# Mutating a nanobody against a Vibrio aestuarianus DUF1330 protein

The target was a DUF1330 domain-containing protein from Vibrio aestuarianus.

Target sequence: MYEFLVGLEVSNDEVYSDYRSAMKPILKSFGGSFGFDFVVSEVLLSEVDDPINRVFTIRFPSQTAAEAFFSDSEYLKIKAQYFDASVSHTTIISSYEKAT

Starting nanobody, numbered sequentially along the chain: QVQLVESGGSLVQPGGSLRLSCAASGRISDIKAMGWFRQAPGKEREFVAAIRIIINNVNYADSAKGRFTLSRDNTKNTVYLQMNSLKPDDTAVYYCAASLNARRVRDEENYDYWGQGTQVTVSS

Computed backbone of the complex, before any changes:
């Protein structure tokens, strides 16, 4: 499996919740899933200046499956409608191969 | 091992538009991020825009937001920077860069490969 550890600045919780609801069926169709998902109370140390108030892991069967999901035309419509309106910063904390 | 070739730099009037291209060749399968930096005369090189390729996530410098659009073609080995509403302050050499990781895409130290640059001049 290929996994991303992601930090976000979510600027609109309601619109971001709509994003998660709309994208989950498509994510599942590419074999993807979430692992951990946290609201951040306080950032004590960060390598980047961008704010982070949400941290999660998202995983796929392979890097190729991840790329296919993030370039999927139906996903891109959902991203444009909800994600882009509700997330002001995205940070990739790490990405890695994960044994299942 | 990766070569980057920029094109599209030109002289344009204030308020004009220009599209820069960066073609990547060589061992491009390992590239995780691509972006644009610029250097004006007498200034430090600064971040303009970058894309994290796998997650299709685009980041812009504040000076570029709303005016510049970074895109990638279907082949994944060419990125474009569409620059609209150009100002004299946008005059610089624009460099394409590529990184083997997708972490600190705003930091020039994160980038492993660089093009030779293309000159953009905005003047009446």
């Amino acid at each position: 499996m290929y996994e991303f550890l992601v930090g976000l600045e979510v600027s609109n919780d309601e619109v971001y919740s709509d994003y998660r609801s709309a994208m989950k069926p498509i994510l599942k169709s590419f074999g993807g899933s979430f692992g951990f998902d946290f609201v951040v109370s306080e950032v004590l140390l960060s390598e980047v200046d961008d704010p982070i108030n949400r941290v999660f892991t998202i995983r796929f069967p392979s890097q190729t499956a991840a790329e296919a999901f993030f370039s999927d035309s139906e996903y891109l419509k959902i991203k444009a409608q909800y994600f882009d309106a509700s997330v002001s910063h995205t940070t990739i904390i790490s990405s890695y191969e994960k044994a299942t | 091992q990766v070569q980057l070739v920029e094109s599209g730099g030109s002289l344009v009037q204030p308020g004009g538009s220009l599209r820069l291209s960066c073609a990547a060749s060589g061992r491009i399968s390992d590239i995780k991020a691509m972006g644009w930096f610029r250097q004006a005369p007498g200034k430090e090189r600064e971040f303009v825009a970058a894309i994290r390729i796998i997650i299709n996530n685009v980041n812009y410098a504040d000076s570029a937001k709303g005016r510049f659009t970074l895109s990638r073609d279907n082949t994944k080995n060419t990125v474009y920077l569409q620059m609209n509403s150009l100002k004299p302050d946008d005059t610089a050499v624009y460099y394409c860069a590529a990184s083997l990781n997708a972490r600190r895409v705003r930091d020039e130290e994160n980038y492993d490969y660089w093009g030779q640059g293309t000159q953009v001049t905005v003047s009446s």

All structures and binding effects described here were predicted by computer, and none was measured.

1. The first variant applied I54S+I55V+N59G to CDR2 of the starting nanobody, the initial template. I54 had rested against target F4, Q63 and A66, I55 had met target F4, F70 and I92, and N59 had grazed target T90. The set was predicted to be affinity-reducing, so the template stayed. V55 kept the same partners, S54 kept F4 and hydrogen-bonded to Q63, and G59 made no lasting contact. Binder K32 lost its own bond to Q63. The smaller side chains probably buried less hydrophobic surface.

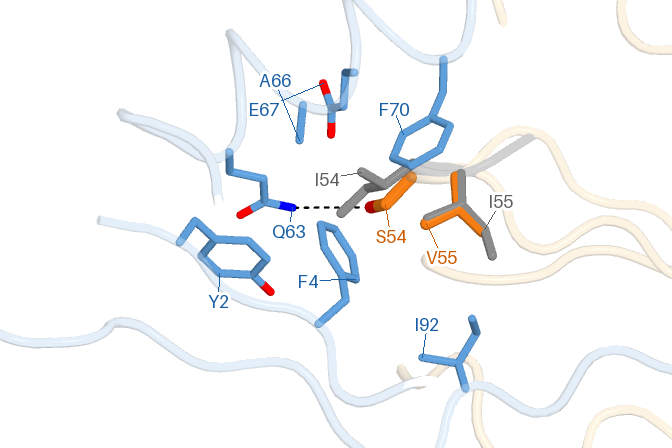
I54S and I55V are shown near target F4, Q63, A66, F70 and I92, with old side chains gray, new ones orange and target residues blue. Throughout, dashed lines are the polar contacts of just the one model drawn; the discussion ignores those that don't recur across predictions.

2. R52Y+N57T changed CDR2, where R52 had touched target I92 and hydrogen-bonded to the target T90 backbone, and N57 had leaned on T90. The predicted outcome for engagement was an improvement, and this variant became the template. Y52 lay along target T90, T91 and I92, bonding to the backbone of T90 and I92. T57 reached target F83 as well as T90, and binder N59 gained a bond to the T90 backbone. Tyrosine's flat ring and hydroxyl plausibly suit an exposed strand, though either mutation could have supplied the gain.

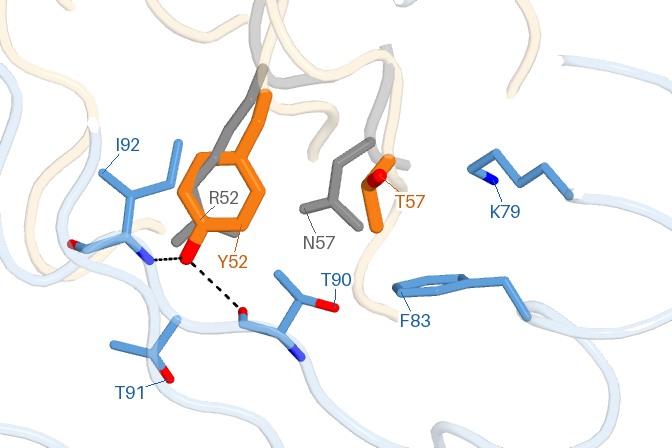
R52Y and N57T are shown with target F83, T90, T91 and I92.

3. I55T+N59R altered the CDR2 isoleucine beside target F4, F70 and I92 and the asparagine bonded to the target T90 backbone. The pair left the modelled hold much looser than the template's. T55 lost I92. R59 kept the backbone bond and formed a salt bridge with target D50, but binder Y52 lost contact with target T90 and T91. A polar threonine may fit the hydrophobic patch poorly, and the long arginine may have disturbed Y52.

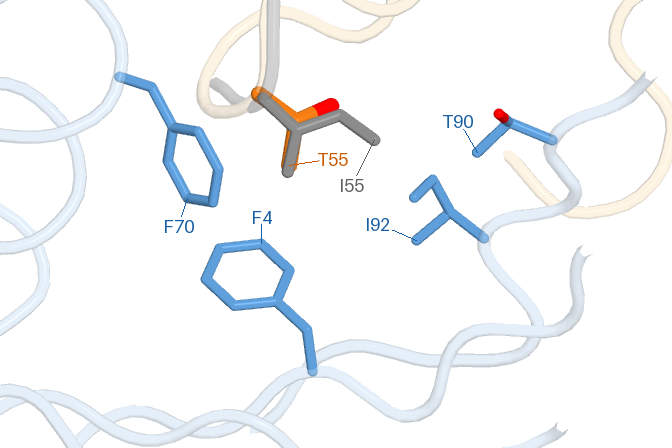
I55T is shown with target F4, F70, T90 and I92.

4. N59D swapped the CDR2 amide bonded to the target T90 backbone for a similarly sized acid. For binding, the mutation was predicted to be detrimental. D59 hydrogen-bonded to target H89, but gave up the T90 bond and sat near the negative charge of target D50. Repulsion and the loss of a hydrogen-bond donor likely outweighed new bonds from binder K65 and R104 to the target backbone.

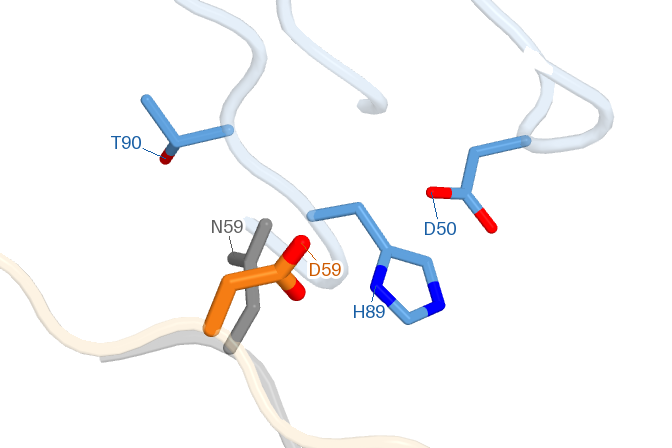
N59D is shown with target D50, H89 and T90.

5. Y52G+N56S+T57L also lay in CDR2. Y52 had covered target T90 to I92, N56 had brushed target F70, L76 and K79, and T57 had met target F83 and T90. The prediction was a probable impairment, and a large one. No reliable bound arrangement emerged, so the new contacts were unknown. Removing the tyrosine side chain was a plausible cause, but its effect could not be separated from the others.

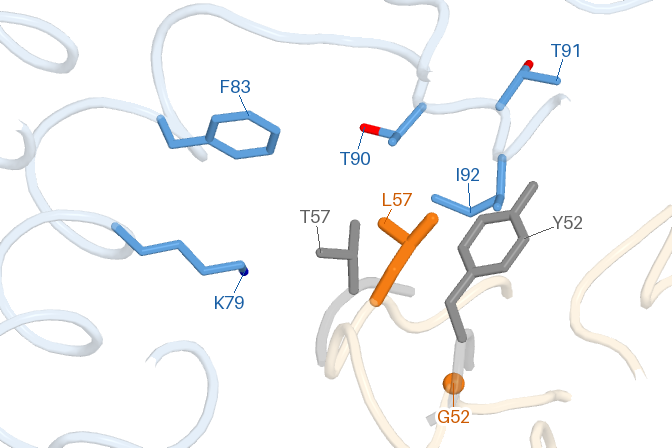
Y52G and T57L are shown with target F83, T90, T91 and I92.

6. Y52N+R103H+R104F replaced the tyrosine on the target strand and two CDR3 arginines. R103 had only skimmed target E47, and R104 target E47 and V48. The combination was predicted to be strongly affinity-reducing. Again the nanobody could not be placed with confidence. This variant shared the loss of Y52 with the previous one, which pointed toward that residue without clearing the CDR3 mutations.

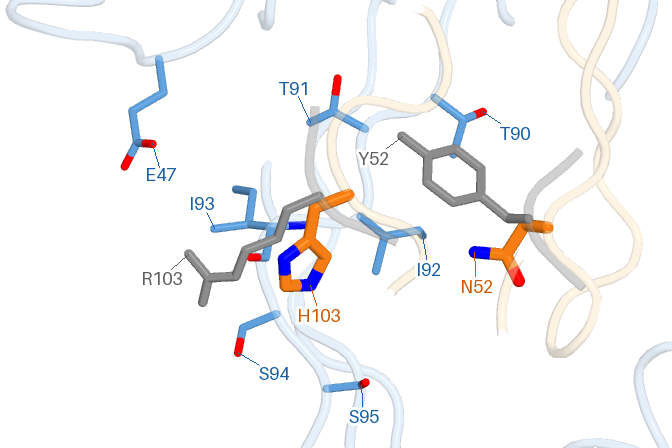
R103H and Y52N are shown with target E47 and the strand from T90 to S95.

7. I55M put a longer, unbranched side chain at the CDR2 position facing target F4, F70 and I92. The computed outcome for engagement was essentially no change, and the template kept I55. M55 retained those partners and also reached target V6. The patch seemed to tolerate another large hydrophobic residue, with the extra reach perhaps offset by the cost of ordering a flexible methionine.

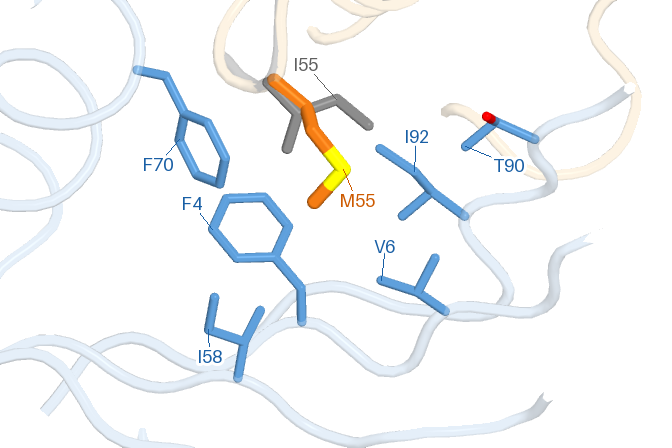
I55M is shown with target F4, V6, F70 and I92.

8. R106K changed the CDR3 arginine that had lain against target D50 in a salt bridge. It left the predicted hold tighter and was carried into the template. K106 preserved the salt bridge and also touched target H89, while binder N59 now nestled against H89 and hydrogen-bonded to it. The slimmer lysine probably supplied the same charge while leaving room for N59 to settle.

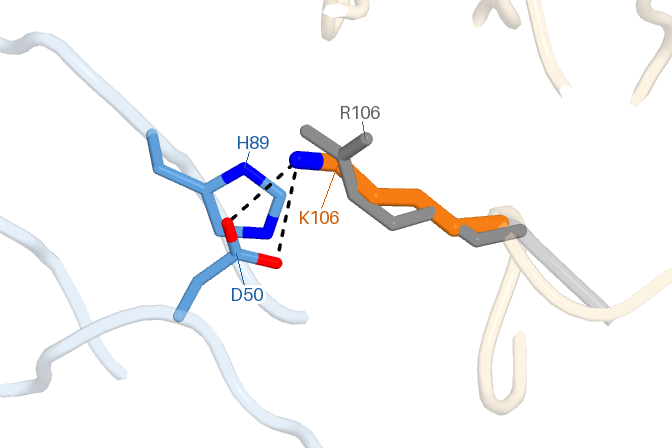
R106K is shown with target D50 and H89.

9. R103L replaced a CDR3 arginine that, in the updated template, formed a salt bridge with target E47. For binding, it was computed to be detrimental. L103 made nonpolar contact with target E47, V48 and I93. Elsewhere, binder K32 gained a bond to target S95 and binder T57 lost touch with target T90. Beside an acidic loop residue, hydrophobic contact apparently did not repay the lost charge pairing.

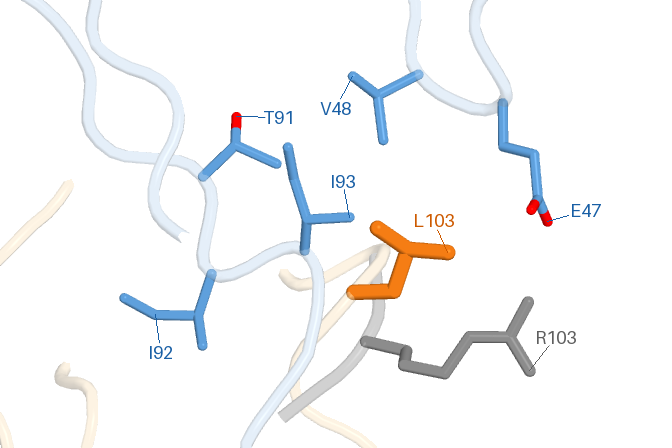
R103L is shown with target E47, V48 and I93.

10. A33V+A102T+E109G combined one CDR1 mutation with two in CDR3. A102 had touched target I92, whereas A33 and E109 had no stable target partner. The prediction was a probable improvement, and all three entered the template. T102 stayed against I92 and added a hydrogen bond to its backbone. Binder R103 now lay against target I93 and bonded to its backbone, and the binder N56 backbone bonded to target K79. Threonine's hydroxyl may have fastened CDR3 to the strand, although V33 and G109, still out of contact, could have helped indirectly.

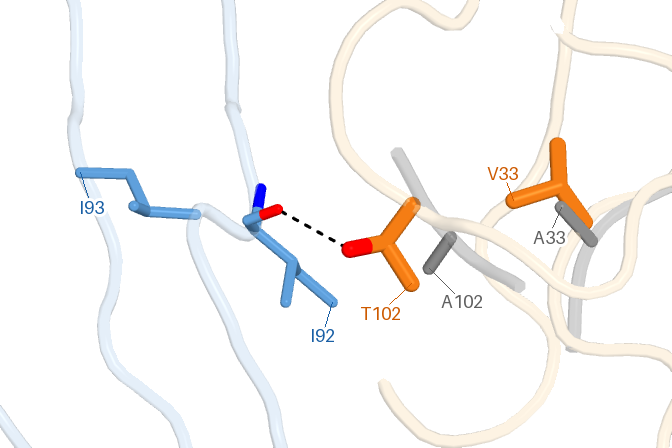
A102T and A33V are shown with target I92 and I93.

11. Y52D+I54E+T102D introduced acids into CDR2 and CDR3. Y52 and T102 had both bonded to the target I92 backbone, and I54 had rested on target F4, Q63, A66 and E67. The set was predicted to be strongly affinity-reducing. D52 scarcely reached I92, and D102 touched it without the backbone bond. E54 bonded to target Y2 and Q63 but sat close to the like charge of E67. Carboxylates cannot ordinarily donate hydrogen bonds as hydroxyls do, which probably compounded the repulsion and the missing ring.

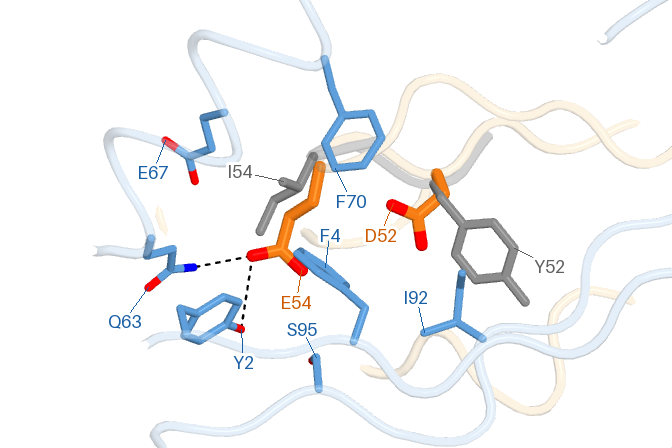
I54E and Y52D are shown with target Y2, F4, Q63, E67 and I92.

12. T57I+N59G+K106R spanned CDR2 and CDR3. T57 had met target F83 and T90, N59 had bonded to target H89 and T90, and K106 had engaged target D50 and H89. The predicted outcome for engagement was a large loss. I57 kept the same partners and R106 kept the salt bridge, but neither G59 nor R106 held H89. Binder N56 also lost its bonds to target F70 and K79. Dismantling the network around H89 was a likely contributor.

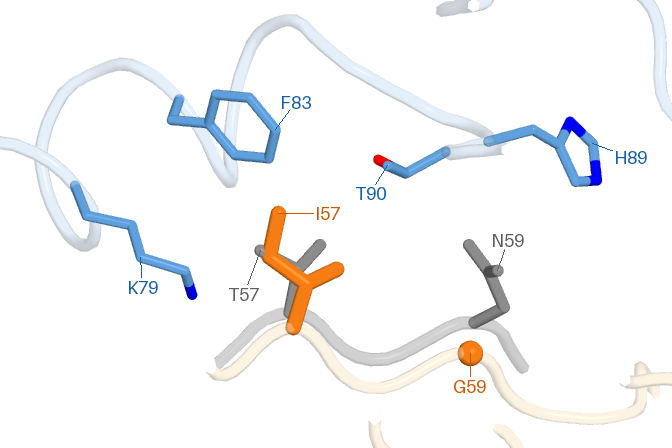
T57I and N59G are shown with target K79, F83, H89 and T90.

13. Y52F+N59S changed two CDR2 residues that together had hydrogen-bonded to target H89, T90 and I92. The pair left the modelled hold far looser. F52 touched only I92, S59 merely grazed target D50, and binder K106 came away from H89. Phenylalanine is tyrosine without its hydroxyl, so the result suggested that a ring alone was insufficient, though shortening residue 59 may have mattered as much.

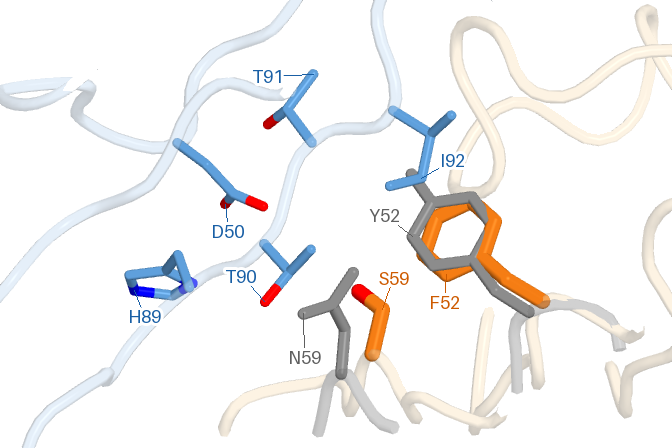
Y52F and N59S are shown with target D50 and the strand from H89 to I92.

14. I55L+N56L+K106V again involved CDR2 and CDR3. I55 had faced target F4, F70 and I92, N56 had bonded to target F70 and K79, and K106 had engaged target D50 and H89. For binding, the set was predicted to be about neutral, and the template stayed. L55 kept the hydrophobic contacts, L56 traded its bonds for contact with target S71, and V106 hardly reached its partners. Binder framework K76 gained a salt bridge with target E67, and binder R104 bonded to the target E47 backbone. These gains may have balanced the losses.

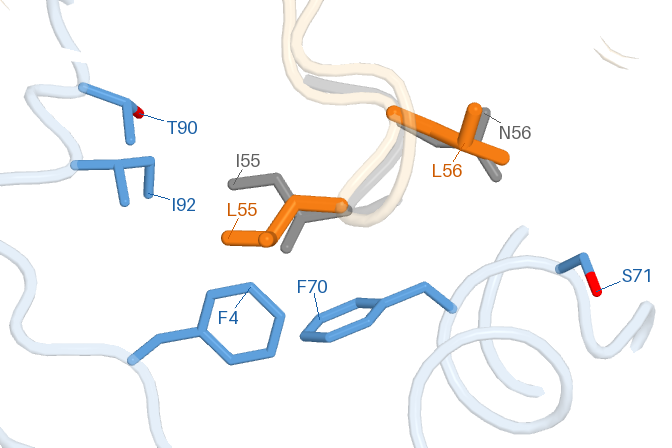
I55L and N56L are shown with target F4, F70, S71 and I92.

15. Y52I+K106G replaced the CDR2 tyrosine along target T90 to I92 and the CDR3 lysine at target D50 and H89. The prediction was a probable impairment. I52 touched only I92, G106 had no lasting partner, and binder T102 and R103 lost their bonds to the target backbone. Both loops seemed to have lost anchorage, though the contacts did not explain why the drop was milder than with other Y52 replacements.

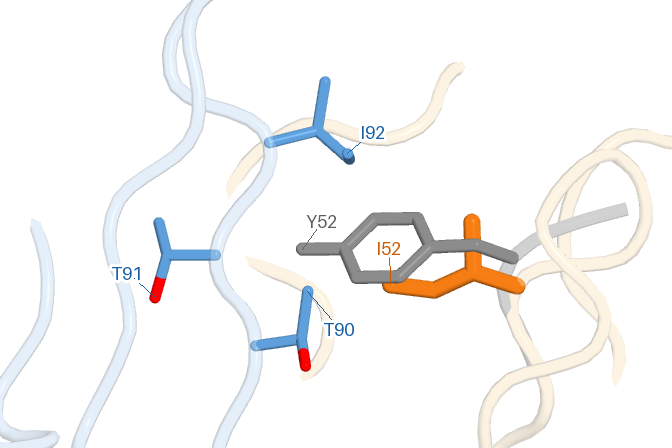
Y52I is shown with target T90, T91 and I92.

16. Y52W+K106Q revisited those positions, placing a larger ring by target T90 to I92 and a neutral amide by target D50 and H89. The pair was predicted to be strongly affinity-reducing. W52 covered the same strand residues without hydrogen-bonding to them, and Q106 only brushed D50. Binder N56 lost its bonds, and binder T57 left target F83. The bulkier ring may have shifted CDR2, adding to the cost of the missing salt bridge.

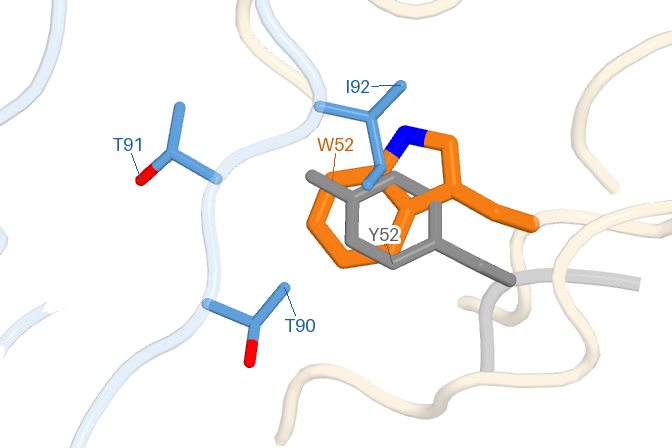
Y52W is shown with target T90, T91 and I92.

17. K106R alone restored the original CDR3 arginine where lysine had contacted target D50 and H89. The computed outcome for engagement was a loss. R106 kept the salt bridge and hydrogen-bonded to H89, but binder N59 lost its hold on that histidine. This mirrored variant 8 and supported the inference that arginine competed with N59 for H89, whereas lysine shared it.

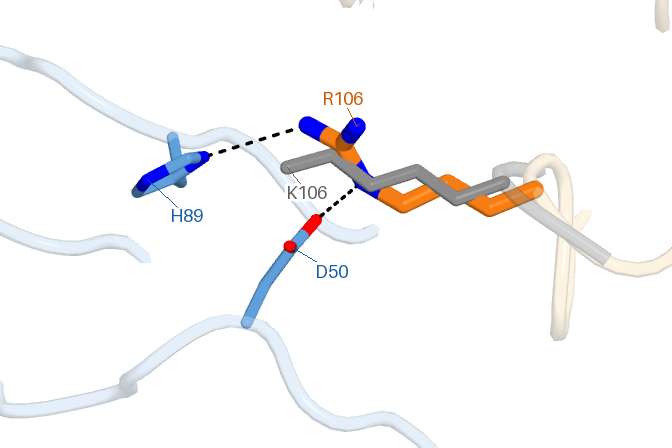
K106R is shown with target D50 and H89.

18. Y52N+T57E changed the CDR2 residues that had lain against target F83 and T90 to I92. The pair left the predicted hold much looser. N52 scarcely met I92, while E57 kept T90 and exchanged F83 for a salt bridge with target K79. Binder N56 lost its bonds to target F70 and K79, and binder I54 left target A66. The new charge pair apparently could not make up for these losses.

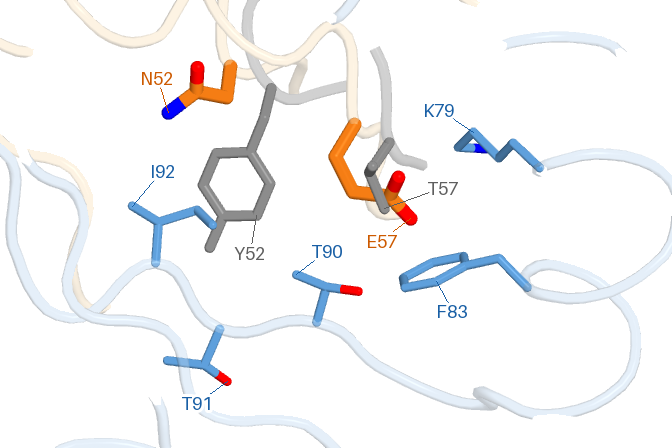
T57E and Y52N are shown with target K79, F83, T90 and I92.

The best design overall was variant 10, which carried A33V+R52Y+N57T+A102T+R106K+E109G. It was predicted to bind far better than the starting nanobody, and its interface was modelled with confidence.

Final sequence: QVQLVESGGSLVQPGGSLRLSCAASGRISDIKVMGWFRQAPGKEREFVAAIYIIINTVNYADSAKGRFTLSRDNTKNTVYLQMNSLKPDDTAVYYCAASLNTRRVKDEGNYDYWGQGTQVTVSS

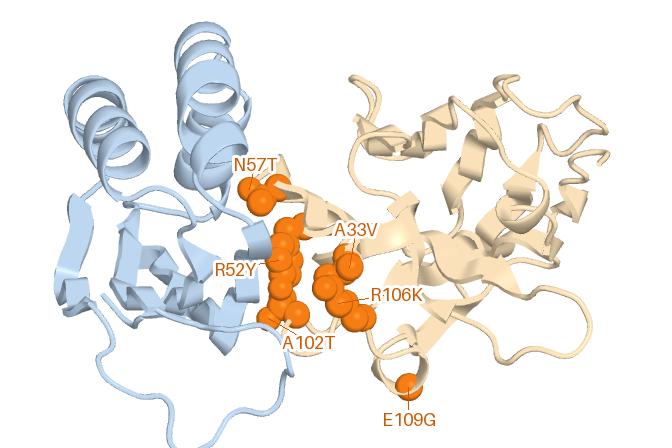
The whole final complex is shown with the target pale blue, the binder pale orange and the side chains that differ from the start as orange spheres.

The predictions favored a binder that both covered the target strand from H89 to I93 and hydrogen-bonded to its backbone. That meant tyrosine at binder position 52, asparagine at 59 and threonine at 102, with threonine at 57 reaching target F83. Every variant that replaced Y52 fared worse, although each carried other mutations too.

They also favored sizeable hydrophobic side chains at binder positions 54 and 55, over the patch around target F4 and F70. Position 55 accepted isoleucine or methionine, and leucine in one combination. In CDR3, they preferred arginine at 103 facing target E47 and lysine at 106 facing target D50, though one combination lost that lysine at no net cost.

The predictions argued against acids near target D50 or E67, small or polar residues on the hydrophobic patch, and new salt bridges that came at the expense of existing backbone hydrogen bonds.